The target is the BRICHOS domain of human leukocyte cell-derived chemotaxin 1: GSGAEEAIAVNDFQNGITGIRFAGGEKCYIKAQVKARIPEVGAVTKQSISSKLEGKIMPVKYEENSLIWVAVDQPVKDNSFLSSKVLELCGDLPIFWL

The starting binder is an antibody Fv with a heavy chain (HC) and a light chain (LC): VH: QVQLQESGPGLVKPSETLSLTCTVSGFSIDDYLWHWVRQAPGKGLEWLGVIFASGTAYYNTPFTSRLTISVDTSKNQFSLKLSSVTAADTAVYYCARSELTYIDHWGQGTLVTVSS VL: EIVLTQSPDFQSVTPKEKVTITCRASQSVRKILHWYQQKPDQSPKLLIKHASRSISGIPSRFSGSGSGTDFTLTINSLEAEDAATYYCQQEYNFKGTFGQGTKLEIK

Predicted complex (target, then binder):
Amino acid sequence: GSGAEEAIAVNDFQNGITGIRFAGGEKCYIKAQVKARIPEVGAVTKQSISSKLEGKIMPVKYEENSLIWVAVDQPVKDNSFLSSKVLELCGDLPIFWL
Amino acid sequence: QVQLQESGPGLVKPSETLSLTCTVSGFSIDDYLWHWVRQAPGKGLEWLGVIFASGTAYYNTPFTSRLTISVDTSKNQFSLKLSSVTAADTAVYYCARSELTYIDHWGQGTLVTVSS
Amino acid sequence: EIVLTQSPDFQSVTPKEKVTITCRASQSVRKILHWYQQKPDQSPKLLIKHASRSISGIPSRFSGSGSGTDFTLTINSLEAEDAATYYCQQEYNFKGTFGQGTKLEIK
Repeated sequence: GSGAEEAIAVNDFQNGITGIRFAGGEKCYIKAQVKARIPEVGAVTKQSISSKLEGKIMPVKYEENSLIWVAVDQPVKDNSFLSSKVLELCGDLPIFWL
Repeated sequence: QVQLQESGPGLVKPSETLSLTCTVSGFSIDDYLWHWVRQAPGKGLEWLGVIFASGTAYYNTPFTSRLTISVDTSKNQFSLKLSSVTAADTAVYYCARSELTYIDHWGQGTLVTVSS
Repeated sequence: EIVLTQSPDFQSVTPKEKVTITCRASQSVRKILHWYQQKPDQSPKLLIKHASRSISGIPSRFSGSGSGTDFTLTINSLEAEDAATYYCQQEYNFKGTFGQGTKLEIK
């Protein structure tokens, strides 16, 4: 596709991973979560924020060509480290690290 | 428990706008995807569209010119407006919730009749 | 646009028989296809998600299979309470379109 495309993102804060799937896309993408997005407040507050965002379905817009450019060329071979919600998002699509 | 309740007029005149609201209780509207599905008497399920809490919506192709789905997160509600209705729009209208890619909760449905 | 075509439209069946309902997609939906049951005057109910994944509270006689474009719902040893209309649905392109339905009646 061209231009910004619709996708769904799902967070797995336990493993520090976000999954991303595009509408009608042939790839599922995963990325490590950036710690800088979590406020530098007390540990209890960080856990509370993570709990509220865990598994949340978030509509997002990405230019998939931009993700293809930075994604690892080979799909993940062993996906057992992914949460059930990220696996459900990806279905049987090949999974690529960003 | 999650509950979805459709509300709105049960009778709409031809050429006017059909307007329905779904009130969501038990969960925040922010956490899921929200659908409208209809079923004409004796007919199958017809998916109308889905909306995210962000306001992003996807519509079934035949309805793109007549259908608007909207969300009001402060009221925990989402709504449907279908313009220029005819007798063919007579149906039971369901609101529904999906997590990820499948609908897991349905409202009870409300019959809307389009008649003079 | 992705179109789902079910077969058959209608089937009259005897209790304890095995029933097979098919759903064919106009293009691959991978495994993002779900099955619903609707009894008269009721809202639909989710039976199977993601082609073959079971749902808590649904009898084990219901099973699903397939991927890509060809999918099957199987009811092993049909019960009288299974008289209903069955629908497939896909959300691969985020549009939750349904097949036309398959009505099962008990002889």

The site combines hydrophobic side chains, including I8, I57, P59, L89 and L93, with the acidic E6, E26, E88 and D92 and the basic R21, K56 and K85. A loop through G24 and G25 offers backbone groups for hydrogen bonding. The HC sits mainly against I57, P59 and the helix carrying K85 and E88, while the LC covers R21 to G25 and the loop around D92.

Binder residues carry an HC or LC label and are numbered sequentially along each chain; unlabeled residues are the target's. Every structure and binding effect here is computed, and none has been measured. Each round alters the reference, meaning the best design so far.

Round 1 changes K to R at LC position 31, and predicted binding is reduced. The lysine rests against D92, and the arginine adds a salt bridge and a backbone hydrogen bond to that contact. Next door, however, LC R30 loses its packing and hydrogen bond with D92. Two adjacent arginines may be competing for one aspartate.

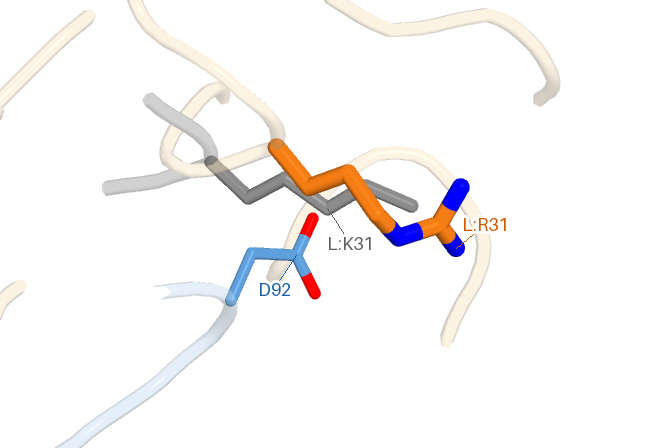
K to R at LC position 31 beside D92, with the old side chain in gray, the new one in orange and the target in blue. The close-ups each come from a single predicted structure, whose polar contacts are dashed; a bond that most other predictions lack is treated as absent in the text.

Round 2 combines Y to K at HC position 58, L to E at HC position 100, K to N at LC position 31 and N to I at LC position 93. Predicted affinity falls. HC E100 pairs with K85, but gives up the leucine's contact with L89 and puts a negative charge near E88, a plausible cost. HC K58 trades packing and a hydrogen bond with E6 for a salt bridge, LC N31 hydrogen bonds to the D92 backbone, and LC position 93 stays peripheral.

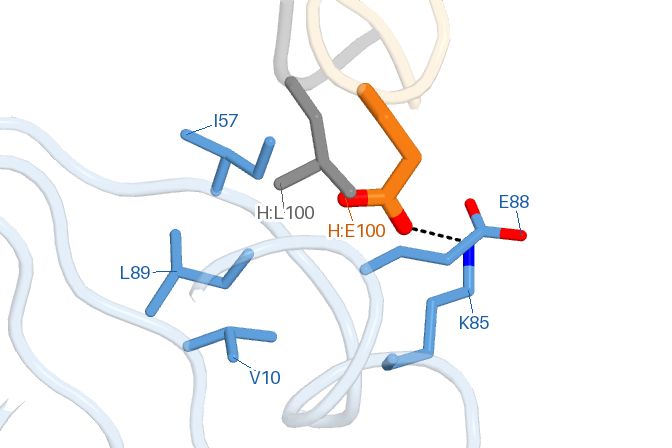
L to E at HC position 100, among V10, I57, K85, E88 and L89.

Round 3 tries L to W at HC position 33, Y to R at HC position 58 and Y to W at LC position 92, leaving predicted binding about the same. HC W33 exchanges packing on I57 for a hydrogen bond to its backbone and reaches I8 and P59, while HC F52 loses I8. HC R58 forms a salt bridge with E6. LC W92 keeps the main-chain hydrogen bonds to R21 and G24, which need no particular side chain.

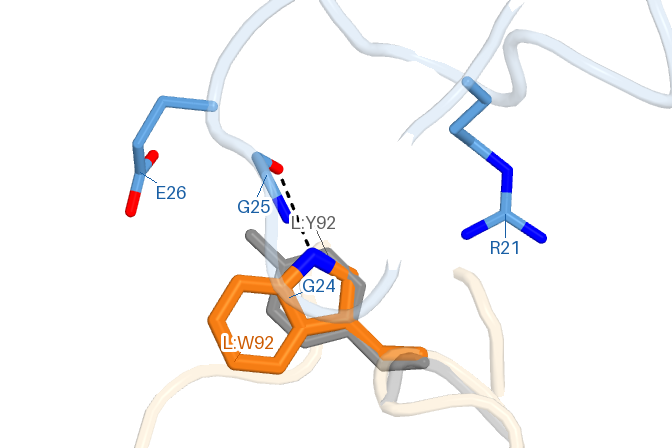
Y to W at LC position 92, with R21, G24, G25 and E26.

In round 4, F to L at HC position 52 is computed to be roughly neutral. The phenylalanine lies against I8 and P59, and the leucine against I57 and P59. This hydrophobic patch appears to accept either an aromatic or an aliphatic partner.

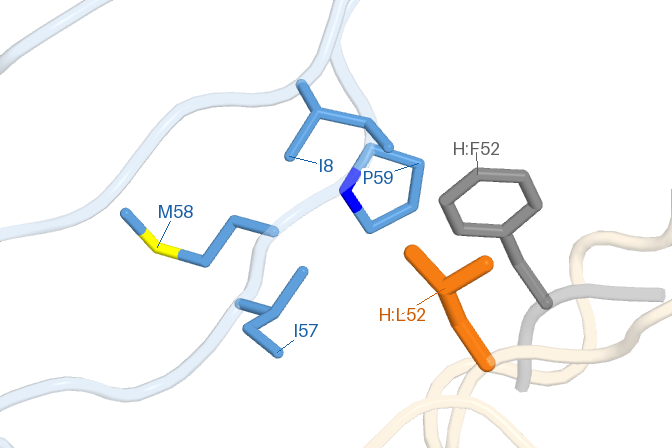
F to L at HC position 52, near I8, I57, M58 and P59.

Round 5 substitutes F to H at LC position 94 and gives a poorer predicted binder. The phenylalanine nestles among A7, I8, R21, F22 and A23. The variant cannot be placed reliably, so its contacts are unknown, but a smaller, more polar ring probably suits this largely nonpolar spot less well.

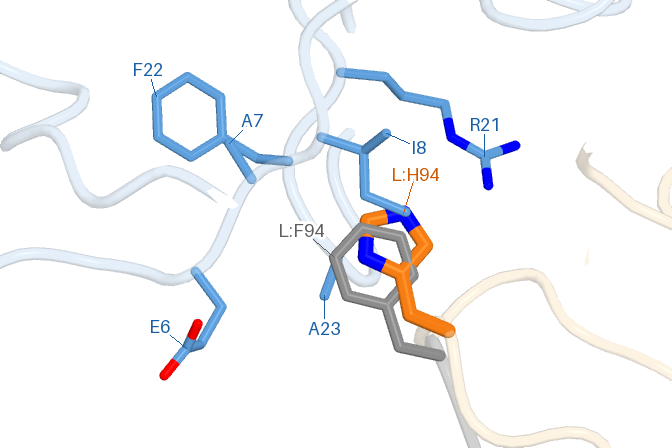
F to H at LC position 94, with E6, A7, I8, R21, F22 and A23.

With K to T at LC position 31 in round 6, predicted affinity rises. Threonine packs against D92 just as lysine does, and HC L100 picks up V10, so the contacts explain little. One possibility is that a short, neutral residue fits more easily beside LC R30, which already supplies a charge for D92. This variant becomes the reference.

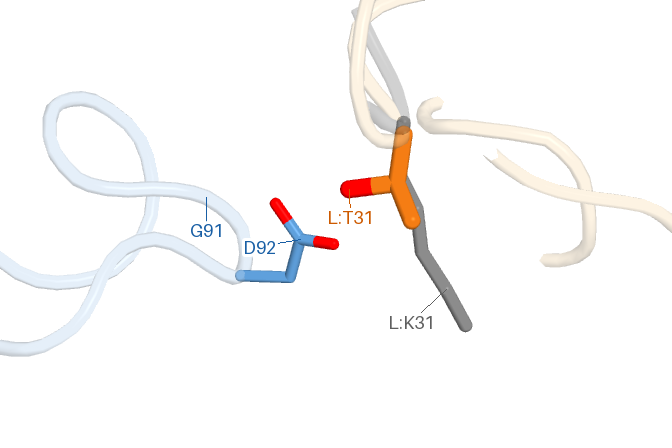
K to T at LC position 31, beside G91 and D92.

Round 7 brings F to M at HC position 52, T to W at HC position 56, E to Q at HC position 99 and R to K at LC position 30. Predicted binding is probably reduced. HC M52 keeps the same hydrophobic partners, HC W56 adds contact with E6, and HC Q99 removes a negative charge near E88. Against that, LC K30 pairs with E26 and abandons the arginine's salt bridge to D92, which may outweigh the rest.

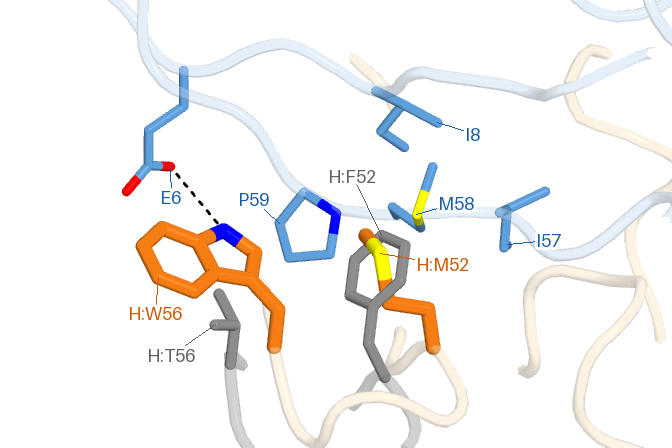
F to M at HC position 52 and T to W at HC position 56, with E6, I8, I57, M58 and P59.

Round 8, T to F at HC position 101, leaves predicted binding essentially unchanged. The threonine only grazes R21 and E88, whereas the ring packs against I8, R21 and L89. Losses elsewhere, including the salt bridge from LC R30 to D92, may offset the added packing. The reference keeps its threonine.

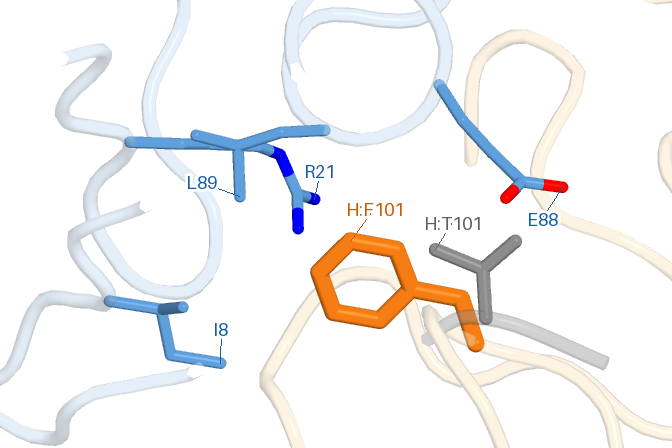
T to F at HC position 101, among I8, R21, E88 and L89.

Round 9 joins S to D at HC position 54, Y to R at HC position 58, I to F at LC position 32 and N to T at LC position 93. The set is computed to be favorable, and all four enter the reference.

The biggest contact change is at LC position 32. Isoleucine scarcely reaches R21, but phenylalanine lies against R21, C90, G91 and L93, where a flat ring can cover both backbone and side chains. HC R58 gains a salt bridge to E6, HC D54 stays on P59, and LC T93 remains at the margin. The ring is an appealing explanation, though this round does not isolate it.

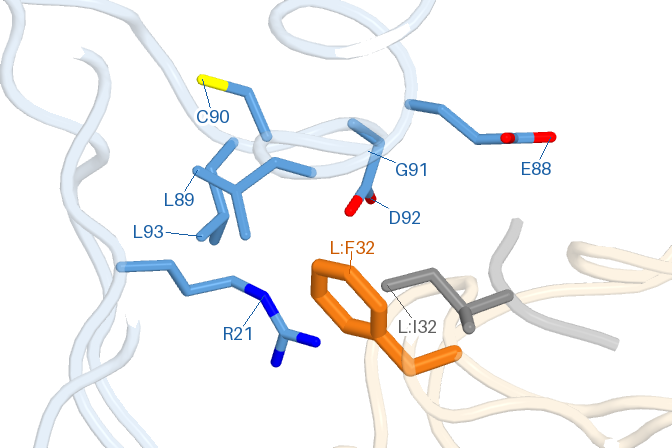
I to F at LC position 32, with R21 and the stretch from E88 to L93.

Round 10 makes D to E at HC position 30, T to K at LC position 31 and Y to F at LC position 92, and predicted affinity holds about level. HC E30 loses a backbone hydrogen bond to K56, and LC K31 loses the threonine's hydrogen bond to D92. LC F92 retains its main-chain bonds and packing, suggesting that the hydroxyl is dispensable. Since lysine returns without a net penalty, threonine's earlier advantage may depend on its surroundings.

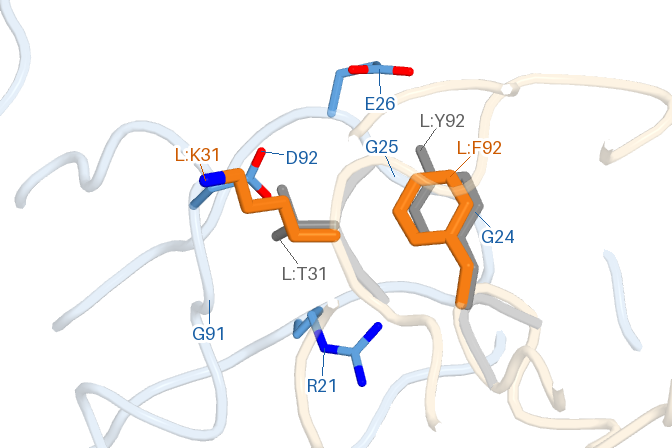
Y to F at LC position 92 and T to K at LC position 31, with R21, G24, G25, E26, G91 and D92.

Round 11 changes R to H at HC position 58, R to M at LC position 30 and R to H at LC position 53. The result is a poorer predicted binder. HC H58 still touches E6 and LC M30 still touches L93, but the arginines' salt bridges to E6 and D92 are gone, as is the one from HC E99 to K85. LC position 53 has little contact either way. Lost charge pairing is the likely cause.

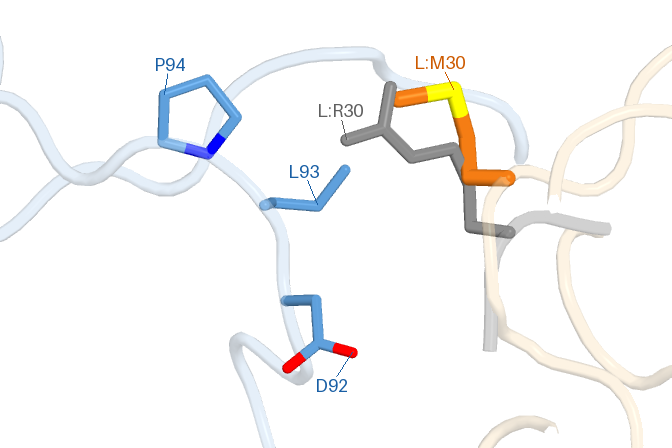
R to M at LC position 30, near D92, L93 and P94.

Round 12 alters the third HC binding loop: E to L at position 99, L to V at position 100 and Y to H at position 102. Predicted binding hardly moves. HC V100 remains against the helix at K85, E88 and L89, while HC L99 loses a salt bridge to K85 and HC H102 a hydrogen bond to E88. Those two polar contacts seem not to be essential.

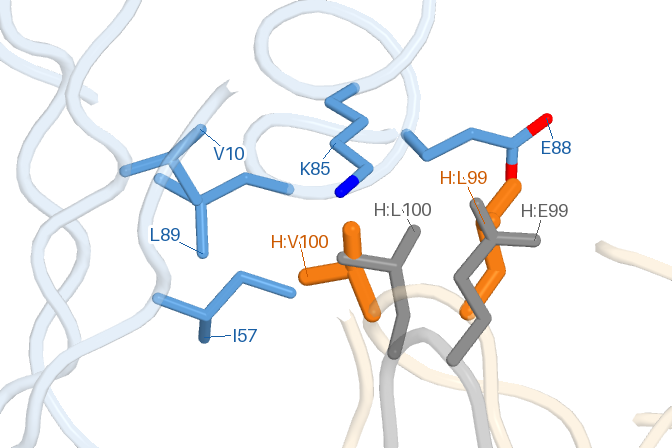
L to V at HC position 100 and E to L at HC position 99, with V10, I57, K85, E88 and L89.

Round 13 takes D to E at HC position 30, D to S at HC position 54, R to Y at HC position 58 and Y to F at LC position 92, with no appreciable change in predicted affinity. HC E30 and HC S54 make only faint contact, HC Y58 replaces the E6 salt bridge with a hydrogen bond, and LC F92 keeps its main-chain bonds. Both HC substitutions from round 9 are undone at no net cost, which points toward that round's LC pair as the source of its gain.

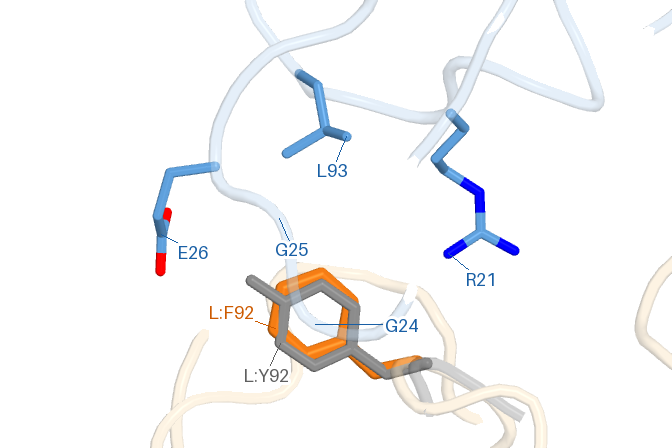
Y to F at LC position 92, beside R21, G24, G25, E26 and L93.

Round 14 groups D to E at HC position 30 with three LC substitutions: T to K at position 31, F to S at position 32 and R to E at position 53. It is computed to be unfavorable. LC S32 is too small to replace the ring's packing on R21, C90, G91 and L93, and LC E53 has no stable partner. HC E30 gains a salt bridge to K56, and LC K31 loses a hydrogen bond to D92. Both were tolerated in round 10, so suspicion falls on the missing ring or the charge reversal.

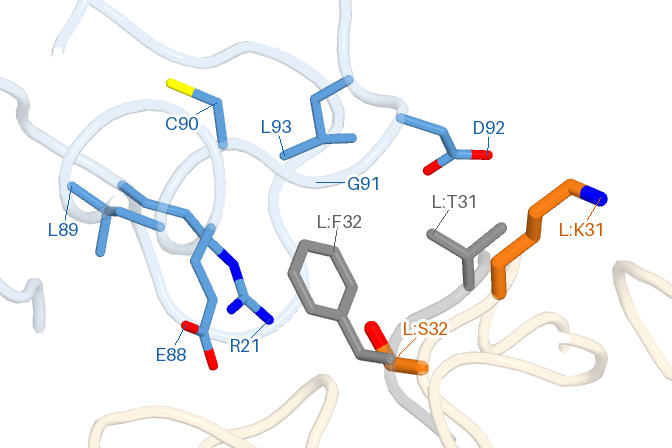
F to S at LC position 32 and T to K at LC position 31, with R21 and E88 through L93.

Round 15 applies F to W at HC position 52, L to K at HC position 100, F to S at LC position 32 and R to H at LC position 53. Predicted affinity falls sharply. No dependable model of the complex emerges, so only the old contacts can guide us. Three packing residues change at once: HC F52 on I8, I57 and P59, HC L100 on I57 and the helix, and LC F32 between R21 and L93. Their combined disruption may be too much to absorb.

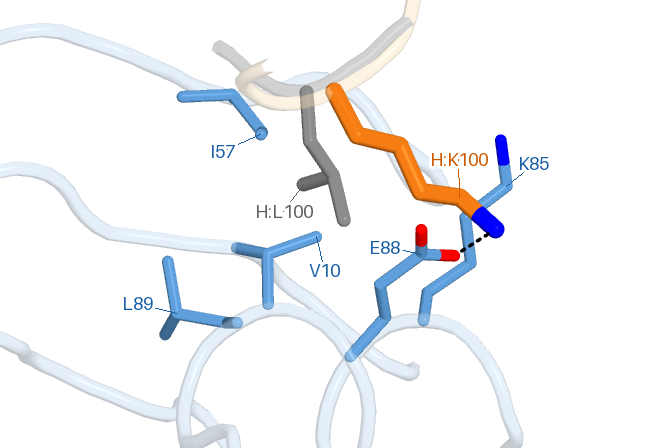
L to K at HC position 100, with V10, I57, K85, E88 and L89.

Round 16 makes three HC substitutions: D to E at position 30, R to Y at position 58 and T to F at position 101. Predicted binding is slightly improved, and this becomes the reference. HC F101 packs against I8, HC Y58 swaps the E6 salt bridge for a hydrogen bond, and HC E30 loosens its contact with K56. The added hydrophobic contact may help, but each substitution has also appeared in a neutral round, so none earns the credit alone.

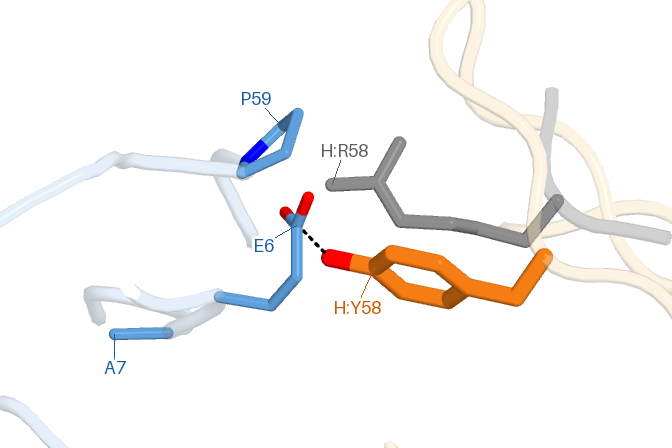
R to Y at HC position 58, near E6, A7 and P59.

Round 17 introduces E to W at HC position 30, T to Y at LC position 31 and F to Y at LC position 32, giving a far poorer predicted binder. LC Y32 hydrogen bonds to the backbone of L89 and C90 but no longer packs against C90, G91 or L93. LC Y31 moves from D92 to G91, HC W30 reaches I49, and HC F52 loses I8. Such scattered changes suggest that the added bulk shifts how the antibody sits.

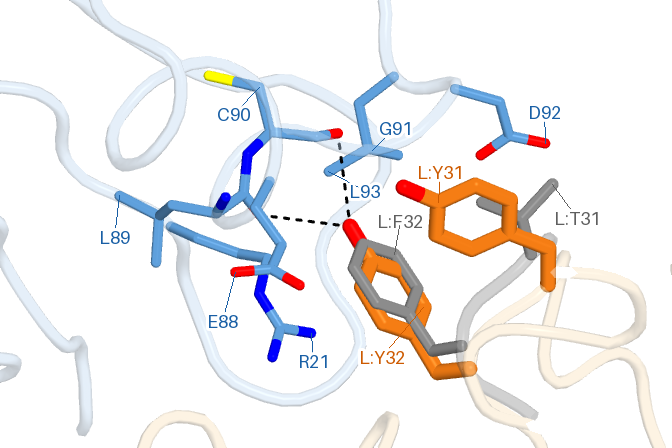
F to Y at LC position 32 and T to Y at LC position 31, with R21 and E88 through L93.

The best design overall comes from round 16 and is a far better predicted binder than the start: VH: QVQLQESGPGLVKPSETLSLTCTVSGFSIEDYLWHWVRQAPGKGLEWLGVIFADGTAYYNTPFTSRLTISVDTSKNQFSLKLSSVTAADTAVYYCARSELFYIDHWGQGTLVTVSS VL: EIVLTQSPDFQSVTPKEKVTITCRASQSVRTFLHWYQQKPDQSPKLLIKHASRSISGIPSRFSGSGSGTDFTLTINSLEAEDAATYYCQQEYTFKGTFGQGTKLEIK

It differs from the start by HC E30, HC D54, HC F101, LC T31, LC F32 and LC T93, and its interface is modelled with confidence.

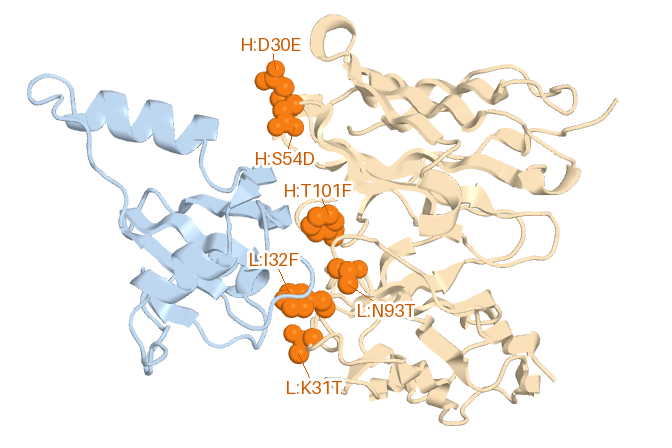
The whole final complex, with the target in pale blue, the binder in pale orange and side chains that differ from the start as orange spheres.

For this target, the predictions favor an LC built around two phenylalanines and an arginine: LC F94 against A7, I8 and R21 to A23, LC F32 against R21, C90, G91 and L93, and LC R30 paired with D92. Only the first was tested alone. Threonine is the best-supported choice at LC position 31, while LC position 92 accepts several aromatics that preserve its main-chain hydrogen bonds.

On the HC, they favor a hydrophobic residue such as F or L at position 52 over P59, L or V at position 100 against the helix, and Y or R at position 58 to engage E6. Phenylalanine at HC position 101 offers at most a small predicted benefit. They argue against arginine at LC position 31 and histidine at LC position 94. Less directly, from combined substitutions, they also discourage a charge at HC position 100, replacing LC R30, shrinking LC F32, and placing tyrosines at both LC positions 31 and 32.